# Variants of an antibody Fv against aspartate 1-decarboxylase

The target was aspartate 1-decarboxylase: MQRFMMKSKIHRAIVTDANLNYQGSITIDKNLMELADILPNEKVQVLNINNGARFDTYAIEGERGSGTICINGAAARLCQVGDIIIIISYAIMDDEEAKNYKPKVIFVDENNKPVNM

The starting Fv, numbered sequentially along each chain, was: VH: EVQLLESGGGLVQPGGSLRLSCAASGFTFSSFAMSWVRQAPGKGLEWVSSISRSGRYSYYADSVKGRFTISRDNSKNTLYLQMNSLRAEDTAVYYCAREDPALASPIEALDVWGQGTTVTVSS VL: QAVLTQPASLSASPGASASLTCTLRSGFDVGDFSIYWYQQKPGSPPQYLLRYYSDSTKQQGSGVPSRFSGSKDASANAGILLISGLQSEDEADYYCMINYYTAQVFGGGTKLTVL

Here is the predicted structure of the unmutated complex.
């Protein structure tokens, strides 16, 4: 039996930019992507704490150490700069793997720097 | 006028302690992350420590972890560096520096530097 | 091995150009990082010059003349500071820096002499 499991999340990151006229994606500081085990073009779910919006998109790499979290495309209507979001990645796991898996949770500071990893 | 002014340097014996202060003026201090960077005589720049704008998060170079503590008092516009268990290799000019927060991208250029304060660790 | 390597010294003539390099260690890709540049004159604190990530993503420090510019040489895995129209006051030490996770990492610095 296989289960759809949360693999990782970037918890309470701050939206740094929103670009309506760009192709749909989320640009994420490459350091955060690596810590959260998120590959380029990987599907992620975004939850906006400020307004309750939820959407799926794919990740693209941002400049390392920039703290960049940029919402691109139509989803830019669902986020403002300064909004607090959660970025979640999922994986399909066999039942035994799922029971033993510990998801990666990445906490960030006010500049989206990863803290105490 | 944006200014940073370090104080509290001096001569101290190995194993001793010293507390550096950095007085900030001319800008909203609580809006900026801050760093300490040191320079040994005739040597290059070495990052020591950084602190987030709220003071909730602090970061240290491996060479100073467990010995130095960065802190800030936003009500007094002052940055601090508590240095304990000092060693000869800690001898340097210590600069405080302001990290430039870009609105759309929190990029951390050290855009304003103080004059520096000298710490000499010698028996 | 140092993360950022800069040549210890460089000389150039007034009015010429100087190209200062900041080479990243194997395992680091210069394309991933903003390269920050600082100038330090004797007896003075460092001054921020500029940041270069790409032609579309860069920043000039406040009051820094446009004759200071940044670029990258991907084949050399290096950031580059170009100083054109060299003036005597450009004689100084120059440091590059990157942000690596929570750390700031400086190069060893280059002493530029204007002869």
């Amino acid at each position: 039996m296989q289960r759809f499991m949360m693999k990782s999340k970037i918890h309470r990151a701050i939206v740094t930019d929103a670009n309506l006229n760009y192709q749909g994606s989320i640009t994420i500081d490459k350091n955060l992507m690596e810590l959260a085990d998120i590959l380029p073009n990987e599907k992620v779910q975004v939850l906006n704490i400020n307004n309750g919006a939820r959407f799926d998109t794919y990740a693209i790499e941002g400049e390392r150490g920039s703290g960049t979290i940029c919402i691109n495309g139509a989803a830019a209507r669902l986020c403002q700069v300064g909004d607090i979001i959660i970025i979640i990645s999922y994986a399909i796991m066999d039942d035994e793997e799922a029971k033993n898996y510990k998801p990666k949770v990445i906490f960030v500071d006010e500049n989206n720097k990863p803290v105490n990893m | 006028e944006v200014q940073l002014l370090e104080s509290g340097g001096g001569l101290v014996q190995p194993g001793g302690s010293l507390r550096l202060s950095c007085a900030a003026s001319g800008f909203t201090f609580s809006s900026f992350a801050m760093s300490w960077v040191r320079q040994a005589p005739g040597k290059g720049l070495e990052w020591v420590s950084s602190i987030s704008r709220s003071g909730r998060y602090s970061y240290y170079a491996d060479s100073v972890k467990g010995r130095f503590t960065i802190s800030r008092d936003n009500s007094k516009n002052t940055l601090y560096l508590q240095m304990n268990s000092l060693r000869a290799e800690d001898t340097a000019v210590y600069y405080c520096a302001r990290e430039d927060p870009a609105l759309a991208s929190p990029i951390e250029a050290l855009d304003v530097w103080g004059q520096g304060t000298t710490v000499t660790v010698s028996s | 091995q140092a993360v950022l390597t800069q040549p210890a010294s460089l000389s150039a003539s007034p009015g010429a150009s100087a190209s200062l390099t900041c080479t990243l260690r194997s395992g680091f890709d210069v394309g991933d990082f903003s390269i920050y540049w600082y100038q330090q004159k004797p007896g003075s604190p460092p001054q921020y010059l500029l940041r270069y990530y790409s032609d579309s993503t860069k920043q000039q420090g406040s009051g820094v003349p446009s004759r200071f510019s940044g670029s990258k040489d991907a084949s050399a895995n290096a950031g580059i500071l170009l100083i054109s129209g060299l003036q005597s006051e450009d004689e100084a030490d120059y440091y590059c820096m990157i942000n690596y996770y929570t750390a700031q990492v400086f190069g060893g610095g280059t002493k530029l002499t204007v002869l």

All structures and binding effects described here were predicted by computation, and none was measured experimentally.

## 1. VH S54H and VH S105L

VH S54 in CDR-H2 hydrogen-bonded to target E110, and VH S105 in CDR-H3 grazed target T16, S66 and T68. Replacing both was predicted to be highly damaging, so the starting design remained the current lead. The mutant could not be placed reliably on the target. Either larger side chain may have crowded the interface.

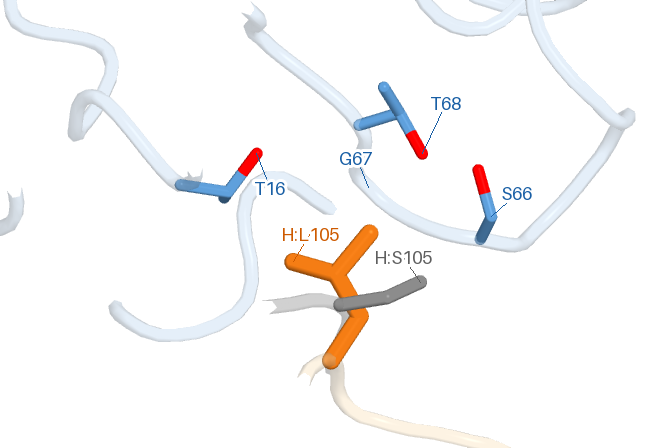
VH S105L near target T16, S66, G67 and T68, with the old side chain gray, the new one orange and target residues blue. Only one of the repeated predictions is pictured each time, with dashes for its possible hydrogen bonds; the text goes by what most predictions agree on, which may be fewer bonds.

## 2. VH A104G

VH A104 in CDR-H3 made only marginal contact with target T16. Glycine was predicted to be tolerated, with no clear gain, and was not retained. It brushed T16 much as alanine had, suggesting that the methyl group contributed little.

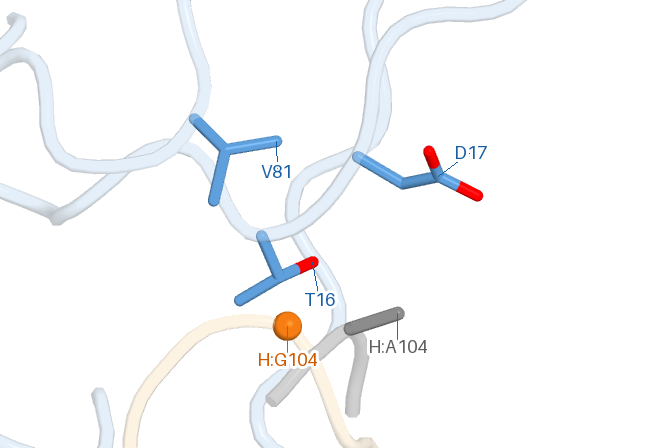
VH A104G beside target T16, D17 and V81.

## 3. VH P101S and VL T57K

VH P101 in CDR-H3 had no persistent target contact, while VL T57 in CDR-L2 lightly touched target E63. Predicted affinity increased, and this mutant became the current lead. VH S101 grazed target N111, VL K57 made no lasting contact, and VH P106 stopped packing against target S66. These contacts did not explain the gain, which could not be assigned to either edit.

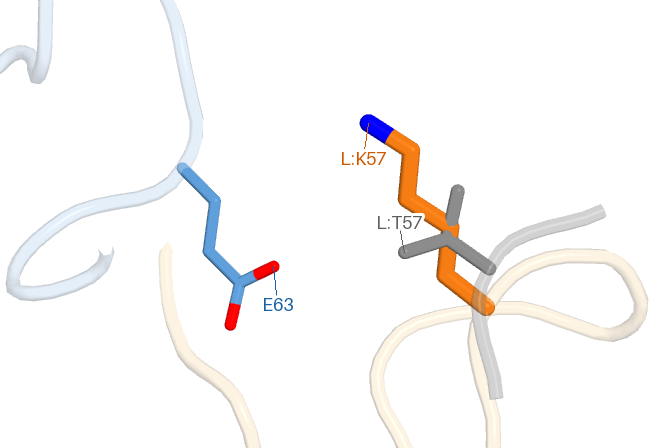
VL T57K shown with target E63.

## 4. VH Y57L and VL Y101I

VH Y57 in CDR-H2 lay against target D109, E110 and V115. VL Y101 in CDR-L3 contacted target N31, L35 and M117 and hydrogen-bonded to E34. The edits were predicted to destabilize the complex severely and were discarded. No dependable binding arrangement emerged. Aliphatic side chains probably could not replace the broad rings or the hydroxyl bond, although the two effects were not separated.

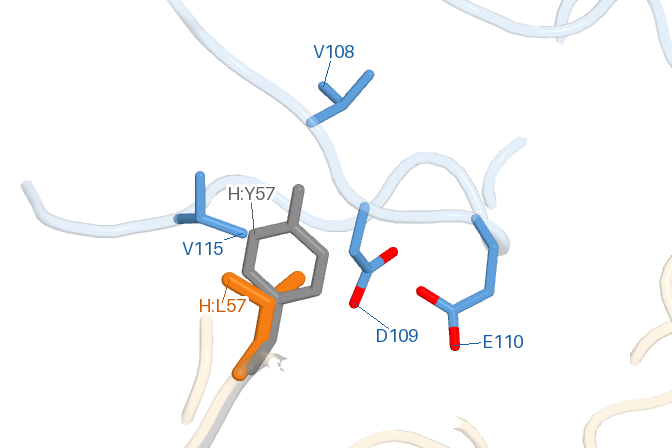
VH Y57L near target V108, D109, E110 and V115.

## 5. VL S34M and VL T102Y

VL S34 in CDR-L1 hydrogen-bonded to target E63, and VL T102 in CDR-L3 skimmed target K113, P114 and M117. The modelled interface deteriorated, and neither edit was kept. VL M34 and VL Y102 only grazed target E63 and P114, respectively. VL K57 replaced framework residue VL R51 as the salt-bridge partner of E63, and VL Y101 gained contact with P114. Disturbed polar bonding around E63 may have outweighed these additions.

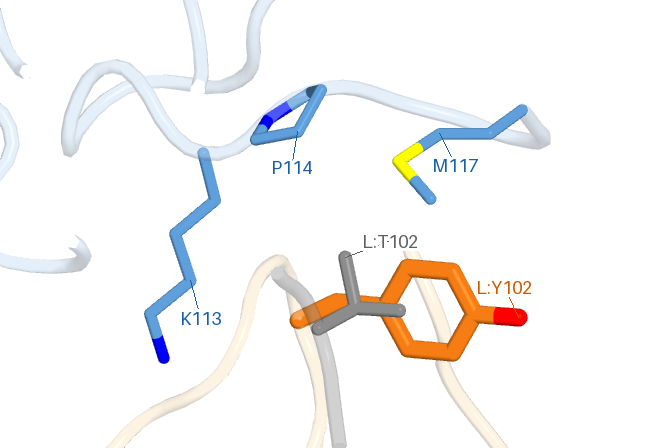
VL T102Y beside target K113, P114 and M117.

## 6. VL Y53K

VL Y53 in CDR-L2 rested against target E63. With lysine there, predicted affinity decreased, leaving the current lead unchanged. Lysine still contacted E63 but formed no salt bridge, while VL R51 lost its bridge to E63 and VL Y101 its hydrogen bond to target E34. The ring may have organized neighboring contacts in a way that a flexible cation could not.

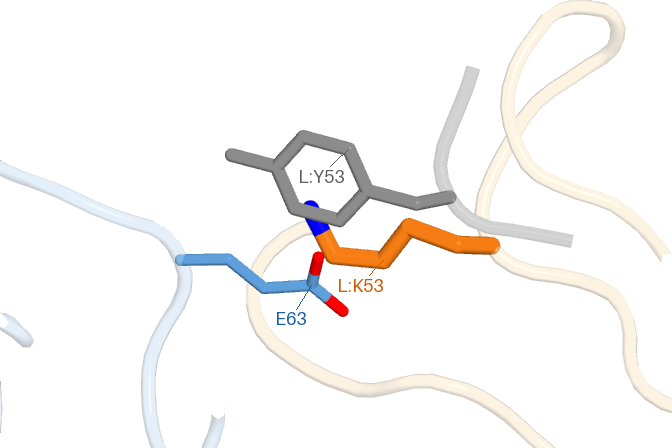
VL Y53K next to target E63.

## 7. VL T102N

VL T102 made only glancing contact with target K113, P114 and M117. Asparagine was predicted to be strongly advantageous and entered the current lead. It hydrogen-bonded to the backbone of target P114. VL N99 gained packing against target G65 and VL Y101 against P114, although VH R53 lost its hydrogen bond to target N111. The amide probably reached a backbone group that the shorter threonine could not.

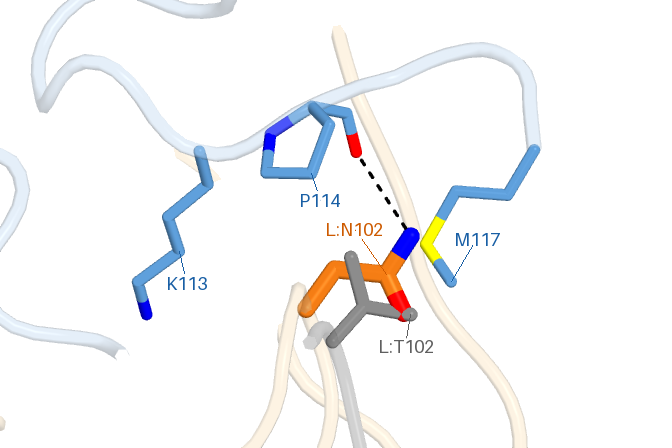
VL T102N with target K113, P114 and M117.

## 8. VH A104G and VH S105T

Both CDR-H3 residues brushed target T16, and VH A104 also grazed target V81. The modelled interface improved, and both edits were carried forward. VH G104 kept those light contacts, and VH T105 just reached target N111. Nearby, VH I107 gained a backbone-to-backbone hydrogen bond with target S66 and packed against S66 and N111, suggesting a better-seated loop. The neutral result of mutant 2 pointed toward threonine or the combination, but came from an earlier background.

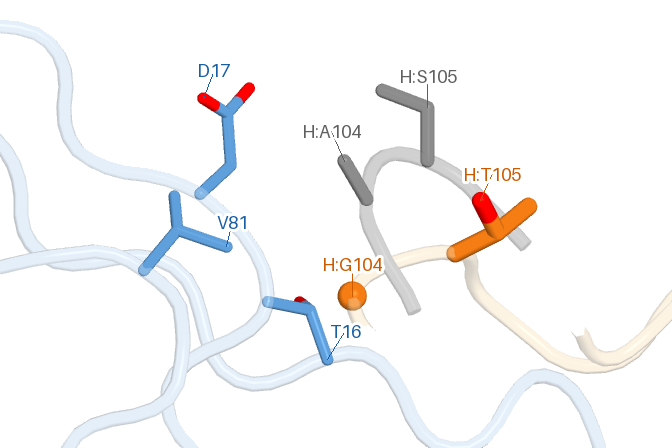
VH A104G and VH S105T near target T16, D17 and V81.

## 9. VH S101A and VL Y101T

VH S101 now made a backbone hydrogen bond with target N111. VL Y101 hydrogen-bonded to target N31 and E34 and packed against N31, L35, P114 and M117. Predicted affinity decreased sharply, and the mutant was set aside. VH A101 merely grazed N111, VL T101 retained only packing against N31, and VH I107 lost its hold on target S66. Threonine was probably too short to span the tyrosine's site, though the VH edit may also have contributed.

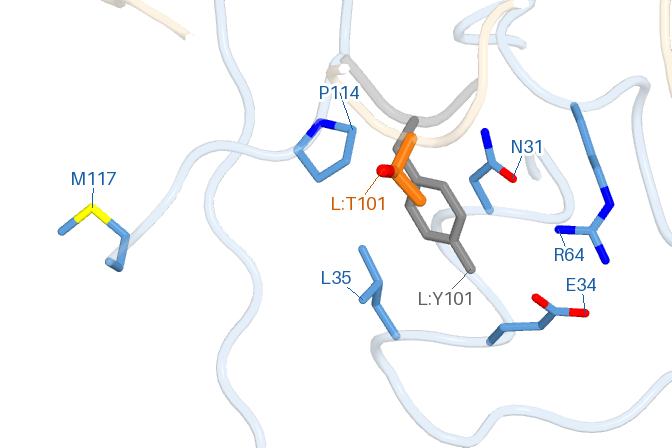
VL Y101T among target N31, E34, L35, R64, P114 and M117.

## 10. VH S54G

VH S54 formed a hydrogen bond with target E110. Removing its side chain was predicted to be tolerated, but the current lead kept serine. Glycine scarcely contacted E110, and VH S52 also lost its bond to that residue. These bonds appeared dispensable, so the predicted damage in mutant 1 more likely reflected added bulk at one or both positions.

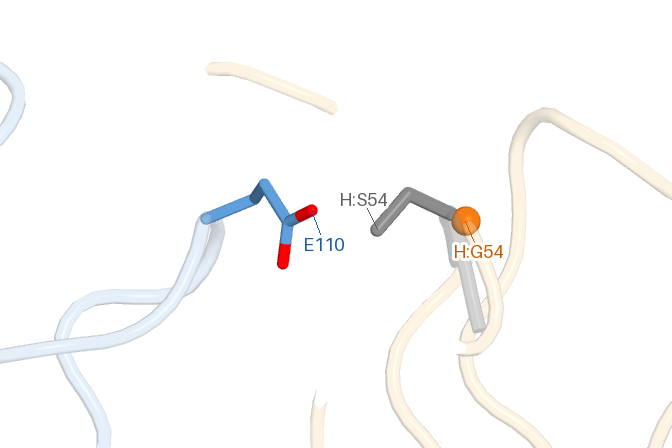
VH S54G beside target E110.

## 11. VH S52R and VH R53H

In CDR-H2, VH S52 contacted target D109 and hydrogen-bonded to E110, against which VH R53 also packed. The modelled interface deteriorated greatly, and both edits were dropped. VH R52 formed a salt bridge with D109 and VH H53 hydrogen-bonded to E110, but the Fv shifted. The new arginine lay near target K113, which lost its salt bridge with VH E99. Crowding and charge repulsion may have cost more than the new bonds supplied.

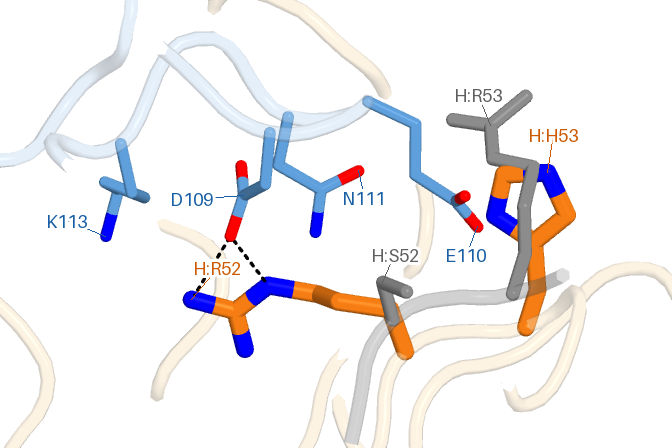
VH S52R and VH R53H with target D109, E110, N111 and K113.

## 12. VH I107S and VL N102T

VH I107 bonded to the backbone of target S66 and packed against S66, N111 and K113. VL N102 contacted target K113 and bonded to the P114 backbone. The pair of edits was predicted to be severely damaging and was rejected. VH S107 had no lasting contact, and VL T102 lacked the backbone bond. A salt bridge gained between VH E108 and target K113 did not compensate. Reversing mutant 7 probably accounted for part of the loss.

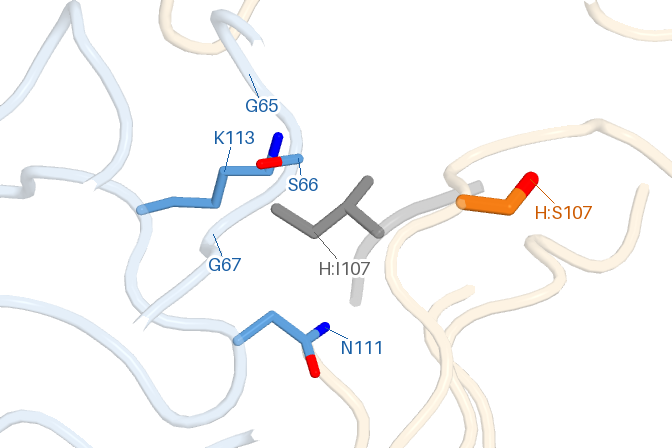
VH I107S near target G65, S66, G67, N111 and K113.

## 13. VH S52Y

VH S52 sat against target D109 and bonded to E110. Tyrosine was predicted to destabilize the complex greatly, so serine stayed. The new side chain hydrogen-bonded to D109 and contacted target D109, E110, N111 and K113. Around it, VH L103 and VH E108 gained contacts while VH R53, VH Y59 and VH E99 lost some. As with arginine, a large residue here seemed to displace its neighbors.

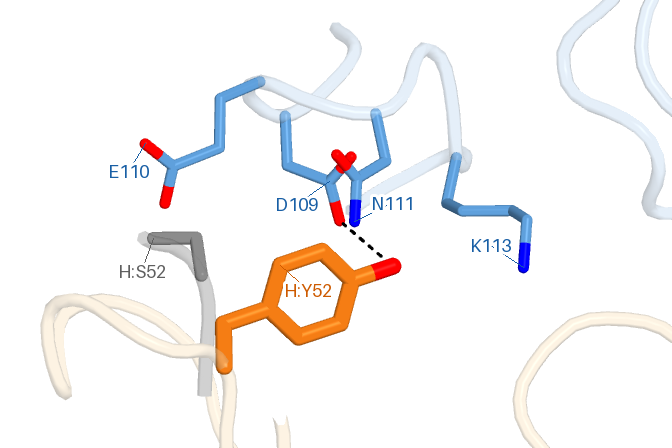
VH S52Y among target D109, E110, N111 and K113.

## 14. VH Y57K and VL D32Y

VH Y57 covered target D109, E110 and V115. VL D32 in CDR-L1 formed salt bridges with target K30 and R64 and a backbone hydrogen bond with R64. Predicted affinity decreased steeply, and the current lead stood. The model gave no trustworthy placement from which to read contacts. Loss of the VH ring, the VL charge or both was a plausible cause.

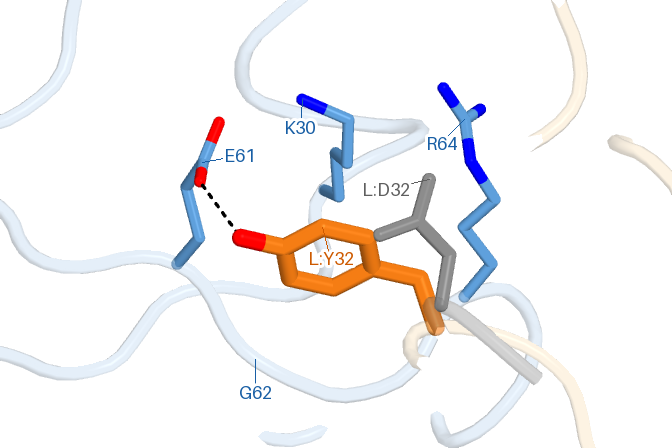
VL D32Y near target K30, E61, G62 and R64.

## 15. VH G104P and VL Y53N

VH G104 lightly touched target T16 and V81, and VL Y53 packed against target E63. The mutant was predicted to be very damaging and was not adopted. VH P104 made only marginal contacts and VL N53 still met E63, but VH I107 lost its interactions with target S66 and N111. Proline may have constrained CDR-H3 unfavorably, while mutant 6 suggested that removing the ring also carried a cost.

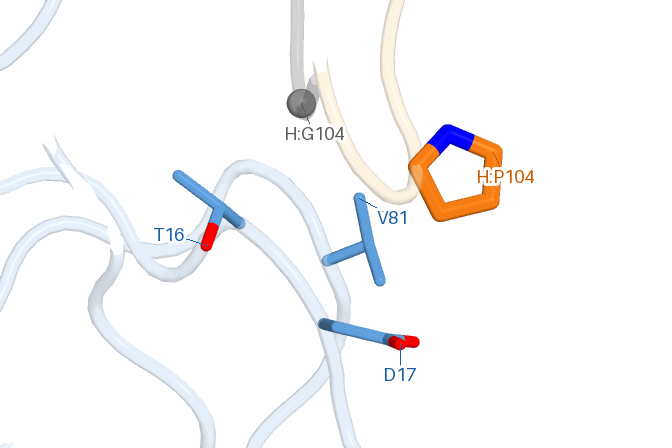
VH G104P near target T16, D17 and V81, with the old binder superimposed on the new pose.

## 16. VH I107N

VH I107 lay against target S66, N111 and K113, sharing a backbone hydrogen bond with S66. The modelled interface deteriorated with asparagine, and isoleucine was retained. VH N107 held no persistent contact, and VL Y101 lost its backbone bond with target N31. Together with mutant 12, this suggested that nonpolar packing held the loop backbone within bonding distance.

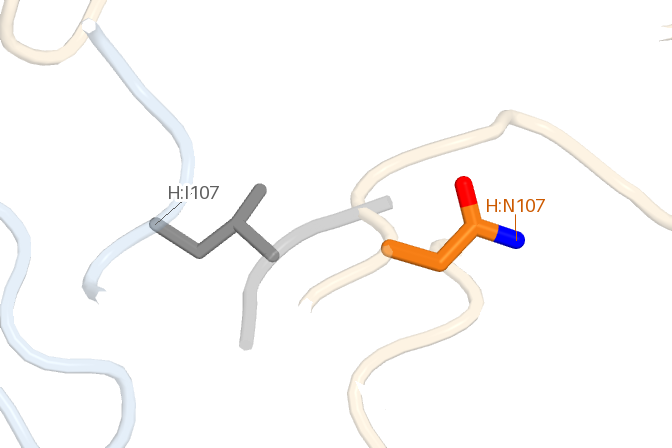
VH I107N with the old binder superimposed on the new pose and no target residue near enough to draw.

## 17. VL D32N

VL D32 paired with the positive charges of target K30 and R64 and bonded to the R64 backbone. Its neutral counterpart was predicted to destabilize the complex strongly and was not kept. Asparagine preserved the packing but lost the salt bridges and backbone bond, and contacts of VH S52 and VH I107 also lapsed. Because the side chains are similar in size, charge was probably decisive.

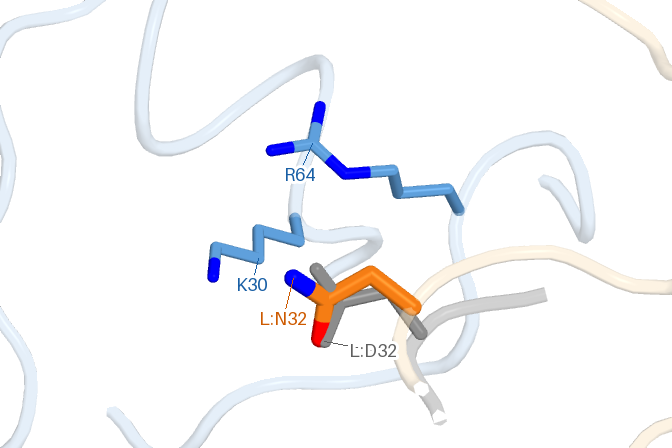
VL D32N beside target K30 and R64.

## Final design and target preferences

The best design was mutant 8, which carried VH P101S, VH A104G, VH S105T, VL T57K and VL T102N. Its interface was modelled with confidence, and its predicted affinity was far above that of the start.

Its sequence was: VH: EVQLLESGGGLVQPGGSLRLSCAASGFTFSSFAMSWVRQAPGKGLEWVSSISRSGRYSYYADSVKGRFTISRDNSKNTLYLQMNSLRAEDTAVYYCAREDSALGTPIEALDVWGQGTTVTVSS VL: QAVLTQPASLSASPGASASLTCTLRSGFDVGDFSIYWYQQKPGSPPQYLLRYYSDSKKQQGSGVPSRFSGSKDASANAGILLISGLQSEDEADYYCMINYYNAQVFGGGTKLTVL

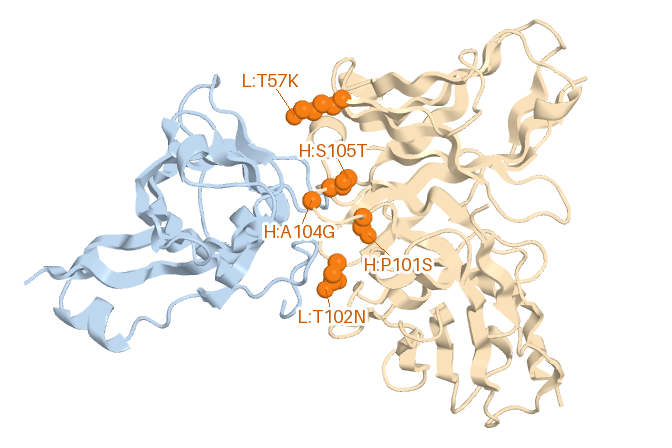
The final complex, with the target pale blue, the binder pale orange and side chains differing from the start as orange spheres.

In VL, the predictions favored a carboxylate at position 32 facing target K30 and R64, and an amide at position 102 reaching the target P114 backbone. They also favored keeping VL S34, VL R51 and VL Y53 around target E63. In VH, they favored nonpolar isoleucine at position 107 against target S66, N111 and K113, and a small residue at position 52 beside target D109 and E110. Tyrosines at VH 57, against target D109, E110 and V115, and at VL 101, against the target helix bearing N31, E34 and L35, appeared important, although each was changed only alongside another edit.

Glycine was tolerated at VH 54 and VH 104. The predictions argued against neutralizing VL D32, enlarging VH S52, making VH I107 polar or removing the interface rings at VH 57, VL 53 and VL 101.